Nanobody variants against a polymerase nucleotidyl transferase domain

The surface this nanobody covers consists of a helix, a neighbouring strand and nearby loops, and it mixes polar and acidic side chains with leucines and aromatic rings. It belongs to a polymerase nucleotidyl transferase domain-containing protein from Cyanophyceae. All structures and binding effects here are computed rather than measured, and may be mistaken.

Target sequence: MLNQPISTVLTQVQQKLKQLYGEQLEKLILYGSQARGTAQPDSDIDILIVLKDVFNYSQESEKISQLIADLCLEYNVLISCAFANSEQLENYDSGFFGNVRKDGLVI

Starting nanobody: ELQLVESGGGLVQAGGSLTVSCAASGFIFSRYAMGWSRQAPGKERELVAAISIDGTGTYADTVKGRFTISRDNAKNTLYLQMNSLKPEDTAMYYCAKIGVGSPESPKYWGQGTQVTVSG

Computed backbone of the complex, before any changes:
């Protein structure tokens, strides 16, 4: 149970990240307990940011750090972001990407 | 193994000051935004401050001007300096890992540290 509906938070995340990344943004995927429908009232909102091309993880993390912190405070939620490109999402044989392919919801 | 250990809580008079800290281990601290949340009995947990990777702090309106979040990446430690404390600030205070970094971003928080403001 959130102070705001999760849909409101996800809409804001989408809008801000689309503005920041433009055409570099391939898609956004909600994963974790929110996507599985098992979230508790104070569960994190887990977002995978899928970029079209290769990227530097540290550079991209630094680029969005303040935006995400601001949204967390505004909506009183914890938002966790991770980055991947389309190749990693589609082809990486890992537990993480396997779970995202299984349970993730494109938003 | 990721751990967040809060400390520095205690009893303080209204108008007083207190600093709480959080020792982090098991992840690359400098690659994450961090935050402080608090929970009073019977109330929803409230995120009161967040600090970005570059050290920029952002605050909830209820604490703005009175609280300062900071980080020491060399010591893997997060701080919350609390000034002009009010009875309404009485709560268990938790540090939290926020936002950006590795693809595996489990939610973690410690046991918290109790801050009690009398008067």
């Amino acid at each position: 149970m959130l102070n705001q509906p999760i849909s409101t938070v996800l809409t804001q995340v989408q809008q801000k990240l689309k503005q920041l990344y433009g055409e570099q943004l391939e898609k956004l995927i909600l994963y974790g307990s929110q996507a599985r429908g098992t979230a508790q009232p104070d569960s994190d909102i887990d977002i995978l940011i899928v970029l079209k091309d290769v990227f530097n993880y540290s550079q991209e993390s630094e680029k969005i750090s303040q935006l995400i912190a601001d949204l967390c405070l505004e909506y009183n939620v914890l938002i966790s972001c991770a980055f991947a490109n389309s190749e990693q999402l589609e082809n990486y044989d890992s537990g993480f990407f396997g779970n995202v392919r299984k349970d993730g919801l494109v938003i | 193994e990721l751990q967040l250990v809060e400390s520095g809580g205690g009893l303080v008079q209204a108008g007083g000051s207190l600093t709480v800290s959080c020792a982090a281990s098991g992840f690359i601290f400098s690659r994450y935004a961090m935050g402080w949340s608090r929970q009073a009995p019977g109330k929803e947990r409230e995120l009161v401050a967040a600090i970005s990777i570059d050290g920029t702090g952002t605050y909830a309106d209820t604490v703005k001007g009175r609280f300062t979040i900071s980080r020491d990446n060399a010591k893997n430690t997060l701080y919350l300096q609390m000034n002009s404390l009010k009875p309404e600030d009485t709560a268990m205070y938790y540090c939290a890992k926020i936002g950006v970094g590795s693809p595996e971003s489990p939610k973690y928080w410690g046991q918290g540290t109790q801050v009690t403001v009398s008067g």

Numbering runs sequentially along each chain, without an antibody scheme. Every replacement is in the binder, and each candidate is made from and compared with the parent, the best design so far.

1. Is the predicted effect of T to H at position 58 enhancing, neutral or detrimental? Result: Neutral, so the parent stays. In CDR2, T58 hydrogen-bonds to target Q66 and D70 and rests against L73 on the same helix. Histidine keeps only the leucine contact, which suggests that threonine's hydrogen bonds bring little net benefit.

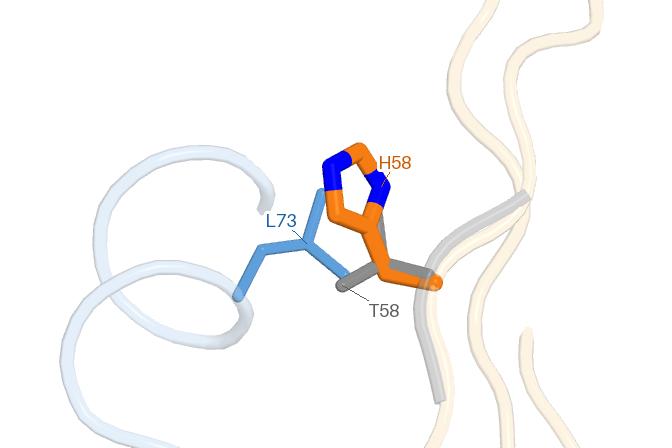
T to H at position 58 beside target L73, with the old side chain gray, the new one orange and target residues blue. Throughout, dashed lines are the polar contacts of just the one model drawn; the text counts only contacts that most of the models share.

2. Is Y to L at position 59 predicted to strengthen or weaken the complex? Result: It does neither, and the parent is unchanged. Tyrosine and leucine alike only graze target L73 from this CDR2 position, so there seems to be little contact to gain or lose.

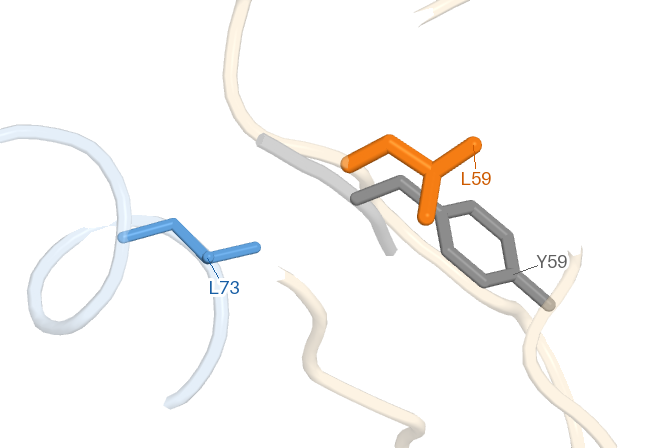
Y to L at position 59, with target L73.

3. What is the call on A to I at position 33: keep, cut or indifferent? Result: Keep; predicted binding improves greatly, and this candidate becomes the parent. In CDR1, A33 scarcely reaches target S65, whereas isoleucine sits against both S65 and I68. Binder K107 also gains contact with target L78. The larger, branched side chain probably fills space beside the helix and buries nonpolar surface that alanine leaves open.

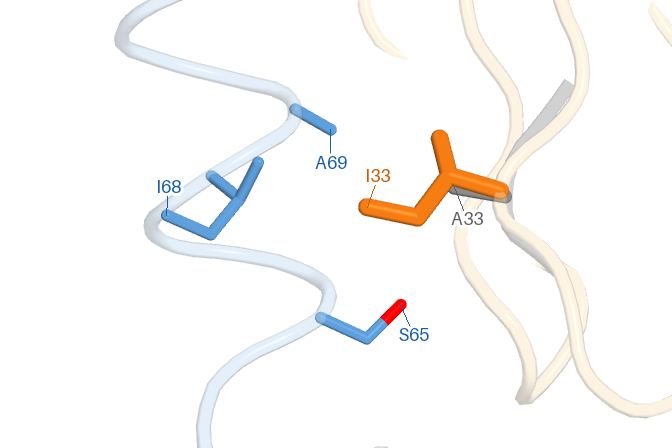
A to I at position 33, with target S65, I68 and A69.

4. Is the candidate with Y to F at position 59 and I to G at position 98 a better predicted binder than the parent? Result: No, it is far poorer and is dropped. In the parent, I98 of CDR3 lies against target L78, while binder Y59 skims target L73. The candidate cannot be placed reliably on the target, so its contacts are unknown. Glycine may remove hydrophobic packing and loosen the loop, but neither replacement is tested alone.

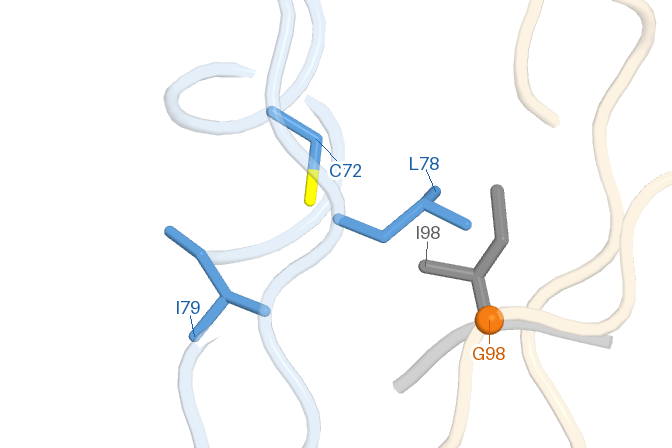
I to G at position 98, with target C72, L78 and I79.

5. Is the joint effect of T to K at position 58 and G to N at position 99 on predicted affinity positive, negative or null? Result: Positive, and both pass into the new parent. Lysine keeps the hydrogen bond to target Q66, lies along Q66, D70 and L73, and trades the D70 hydrogen bond for a salt bridge. In CDR3, position 99 pairs its backbone with target C81, where glycine pairs with I79. Binder D54 and T56 gain hydrogen bonds to target Q66, and binder A50 meets target L73. Charge pairing and strand pairing could each help, and their shares cannot be separated.

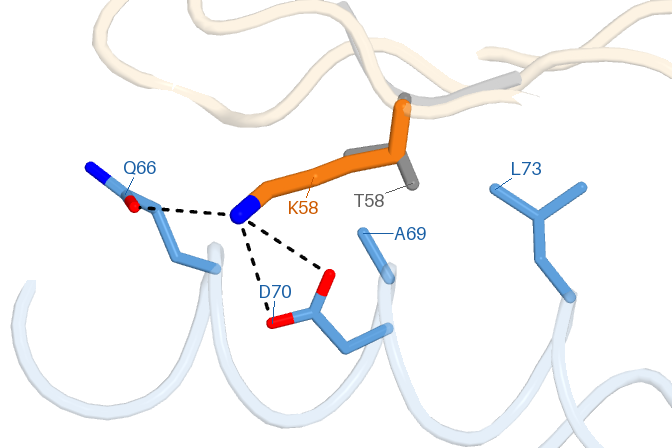
T to K at position 58, with target Q66, A69, D70 and L73.

6. How should S to Y at position 52 be classified for predicted affinity: enhancing, neutral or detrimental? Result: Strongly detrimental, so serine stays. This small CDR2 residue fits against target S65 and Q66. Tyrosine reaches Q66, A69 and D70 and hydrogen-bonds to D70, but the binder shifts. Despite new contacts elsewhere, binder I33 loses target I68, binder I53 loses target S61, and binder R45 loses its backbone hydrogen bond to target N76. The ring appears too bulky for the original fit.

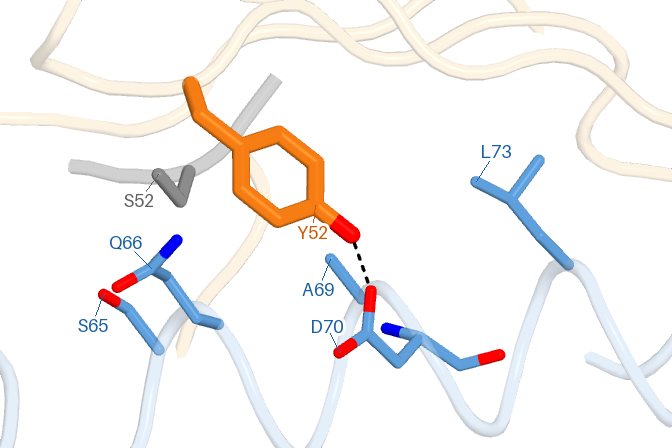
S to Y at position 52, with target S65, Q66, A69, D70 and L73.

7. Does S to P at position 102 strengthen or weaken the modelled complex? Result: It strengthens it, giving a new parent. Serine in CDR3 only brushes target A82, while proline rests on target Y57. Binder G101 gains backbone hydrogen bonds to target S61 and F83, and binder K107 gains a salt bridge to target D46. Reaching the tyrosine ring plausibly helps seat the surrounding loop.

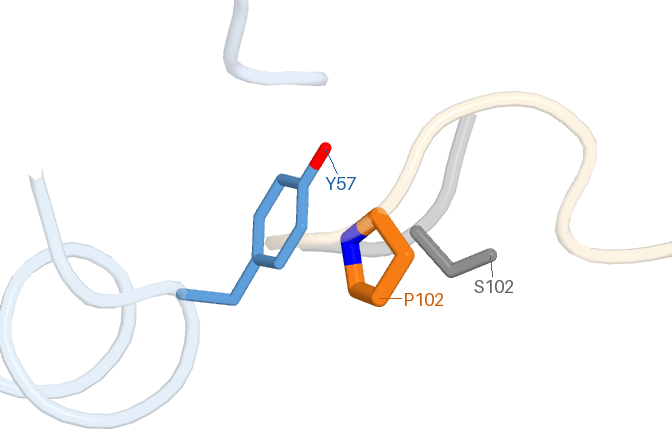
S to P at position 102, with target Y57.

8. Is G to F at position 101 one to keep, cut or treat with indifference? Result: Cut; predicted binding worsens sharply. The glycine backbone in CDR3 hydrogen-bonds to target S61, C81 and F83. Phenylalanine adds packing against target Y57, S58 and S61 but retains only the C81 bond. Binder P103 loses target Y57, binder E104 loses target F96, and the salt bridge to target D46 disappears. The loop probably needs glycine's small size or backbone freedom to lie so close.

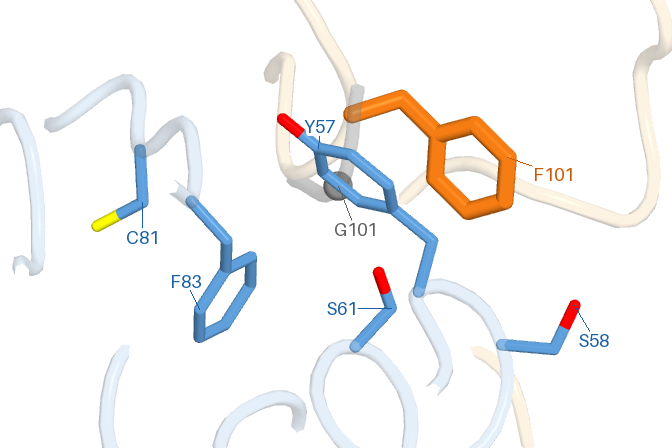
G to F at position 101, with target Y57, S58, S61, C81 and F83.

9. Is P to V at position 103 expected to give a better binder than the parent? Result: No, a poorer one, so proline stays. In CDR3, P103 nestles among target Y57, F96 and F97, whereas valine makes no lasting contact. The bond from binder G101 to target S61 and the salt bridge to target D46 also go. Proline rings often stack well on aromatic faces, and a nonpolar side chain of similar size seems an inadequate substitute.

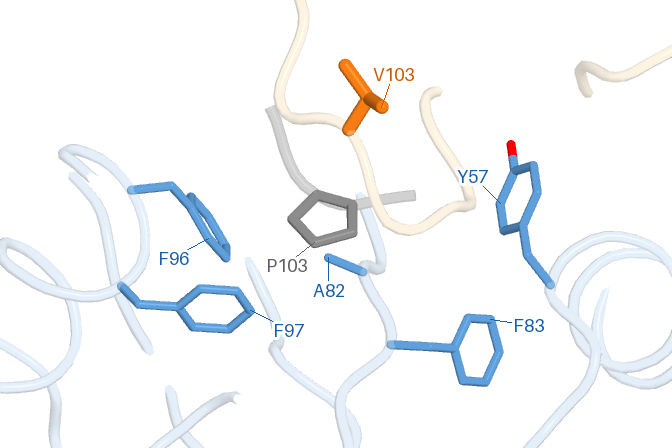
P to V at position 103, with target Y57, A82, F83, F96 and F97.

10. Do I to V at position 98 and P to M at position 103 have a positive, negative or null effect on computed affinity? Result: Strongly negative, and neither is carried forward. Isoleucine presses against target C72 and L78, which the shorter valine hardly reaches. Methionine keeps only F96 of the target's aromatic cluster, and binder G101 loses its bonds to target S61 and F83. Packing thins at both CDR3 sites, so either replacement or both may be responsible.

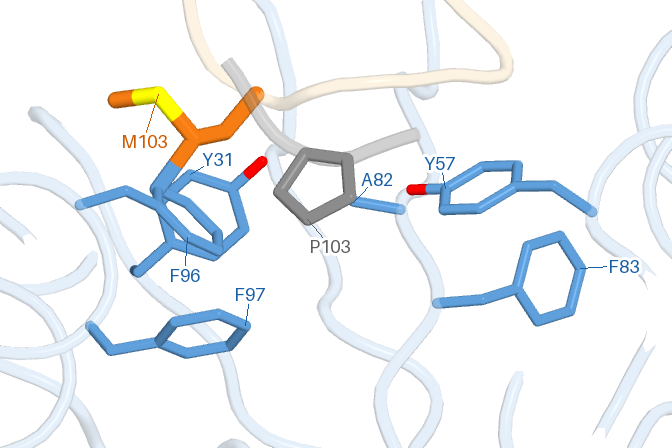
P to M at position 103, with target Y31, Y57, A82, F83, F96 and F97.

11. Is P to E at position 102 enhancing, neutral or detrimental for predicted affinity? Result: Neutral, and the parent keeps proline. Glutamate also lies against target Y57, presumably through its methylene groups. This suggests that proline's advantage over serine comes more from reaching the tyrosine than from stiffening the loop.

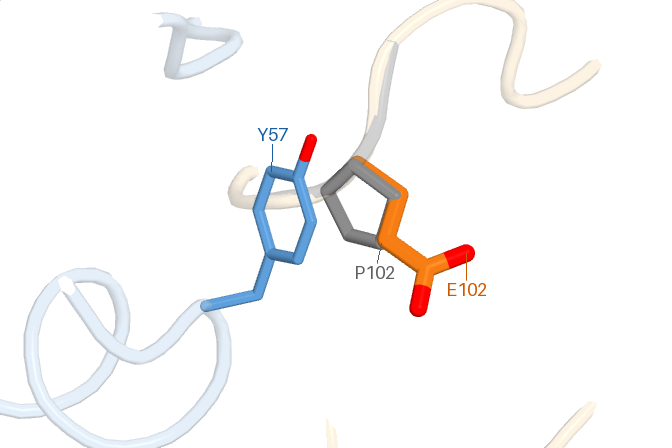
P to E at position 102, with target Y57.

12. Together, do S to N at position 52 and V to I at position 100 strengthen or weaken the modelled complex? Result: They weaken it greatly and are discarded. Asparagine only skims target S65, Q66 and A69, giving up serine's close fit. In CDR3, valine contacts target S61 and I64, and isoleucine adds S65, I68, C81 and a backbone bond to S61. However, binder I33 loses target I68, and binder I53 loses its packing on target S61 and its bond to S65. Either larger residue may crowd its neighbours off the helix.

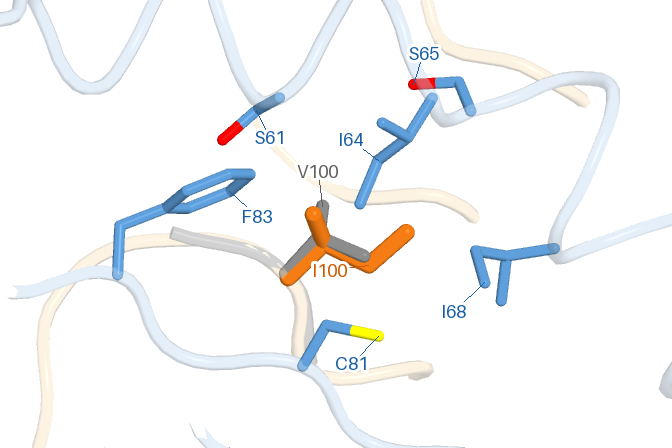
V to I at position 100, with target S61, I64, S65, I68, C81 and F83.

13. Keep, cut or indifferent: which fits I to L at position 33? Result: Cut; predicted binding worsens. Leucine retains target I68 but exchanges S65 for A69, and the backbone bond to target S61 passes from binder G101 to V100. Since the side chains are equal in size, the position of the branch probably matters.

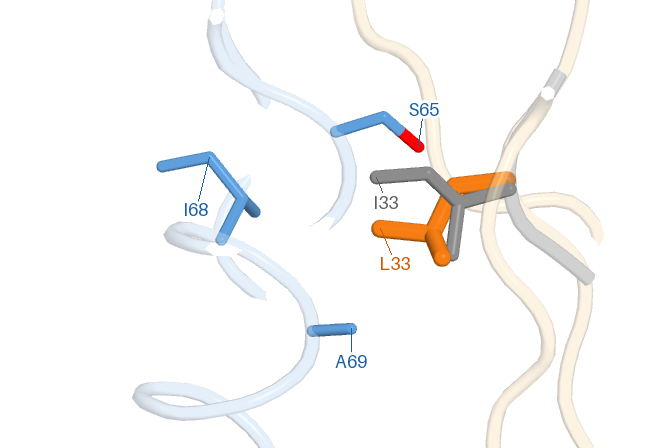
I to L at position 33, with target S65, I68 and A69.

14. Does P to G at position 103 make a better predicted binder than the parent? Result: No, it makes a poorer one and is set aside. Glycine forms a backbone hydrogen bond to target Y31 but gives up Y57, F96 and F97. Binder V100 loses target I64, and binder G101 loses its bonds to target S61 and F83. The new bond apparently cannot repay the lost ring packing and looser loop.

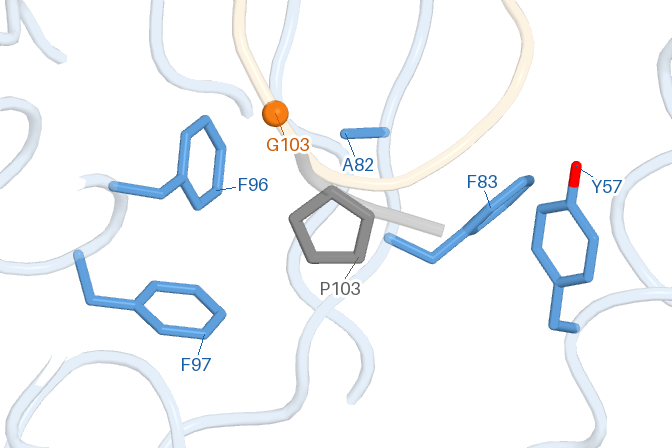
P to G at position 103, with target Y57, A82, F83, F96 and F97.

15. Is the effect of N to L at position 99 on predicted affinity positive, negative or null? Result: Strongly negative, so asparagine stays. Leucine preserves the backbone pairing with target C81 and adds contact with S80, while binder R45 gains a bond to target D42. Yet binder I98 loses target C72, and binder G101 loses its bonds to target S61 and F83. Accommodating leucine seems to pull the adjacent residues out of place.

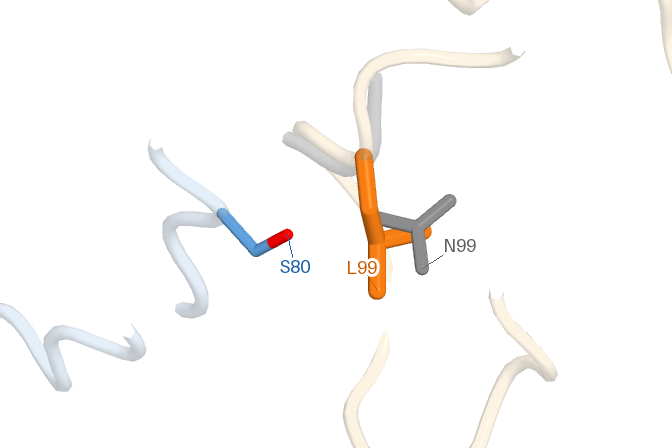
N to L at position 99, with target S80.

16. In the present parent, is Y to L at position 59 predicted to be enhancing, neutral or detrimental? Result: Neutral, and tyrosine remains. Both residues make only glancing contact with target L73. Binder K58 loses its hydrogen bond to target Q66 at no evident cost, suggesting that this bond is dispensable.

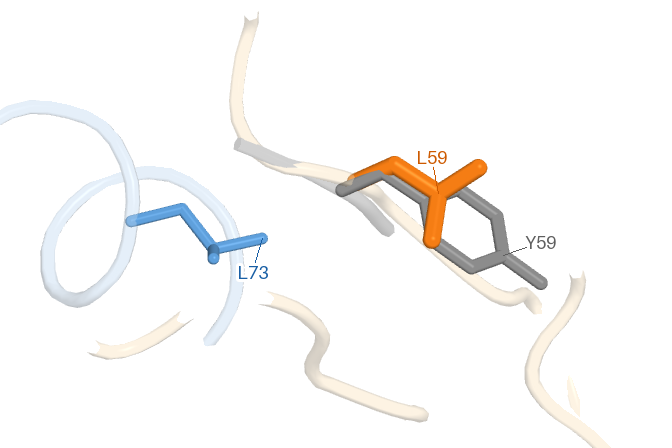
Y to L at position 59, with target L73.

17. Are K to S at position 58 and P to I at position 103 expected to strengthen or weaken the complex? Result: They weaken it greatly, and the parent stands. Serine hydrogen-bonds to target Q66 and D70 and touches L73, but cannot form lysine's salt bridge. Isoleucine holds target F96 and F97 but misses Y57. Binder D54 and T56 lose their bonds to target Q66, and binder A50 loses target L73. Both CDR2 and CDR3 lose contacts, so the cost cannot be assigned to one replacement.

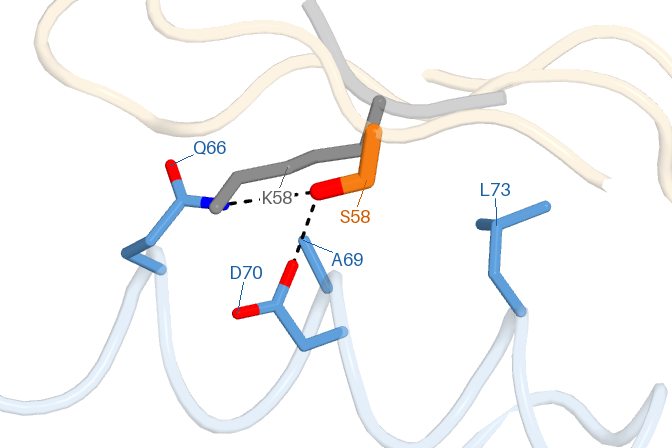
K to S at position 58, with target Q66, A69, D70 and L73.

The best design overall is candidate 7, which carries A to I at position 33, T to K at position 58, G to N at position 99 and S to P at position 102. It is predicted to bind far better than the start, and its interface is modelled with confidence.

Final nanobody: ELQLVESGGGLVQAGGSLTVSCAASGFIFSRYIMGWSRQAPGKERELVAAISIDGTGKYADTVKGRFTISRDNAKNTLYLQMNSLKPEDTAMYYCAKINVGPPESPKYWGQGTQVTVSG

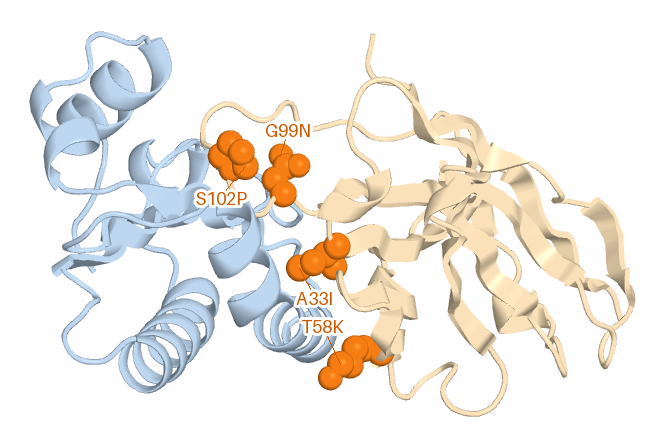
The whole final complex, with the target pale blue, the binder pale orange and side chains that differ from the start as orange spheres.

Along the target helix, the predictions favor closely fitted side chains: isoleucine at binder position 33 against target S65 and I68, and a small serine at 52. Lysine at 58, facing target D70, is favored in combination with asparagine at 99. Binder L47 and I98 cover the nonpolar patch around target C72 and L78, and binder V100 sits against target I64.

Along the target strand and aromatic cluster, the predictions favor a CDR3 that pairs its backbone with target C81 and F83. That means glycine at binder position 101, a residue at 102 that reaches target Y57, as proline and glutamate do, and proline at 103 against target Y57, F96 and F97. Binder position 59 accepts tyrosine or leucine.

The predictions disfavor aromatic bulk at binder positions 52 and 101, leucine at 33 or 99, and loss of proline at 103. Shrinking 98 or enlarging 100 is also suspect, though each is seen only alongside another replacement. Extra contact at one position tends to be a poor trade when it displaces the neighbours from theirs.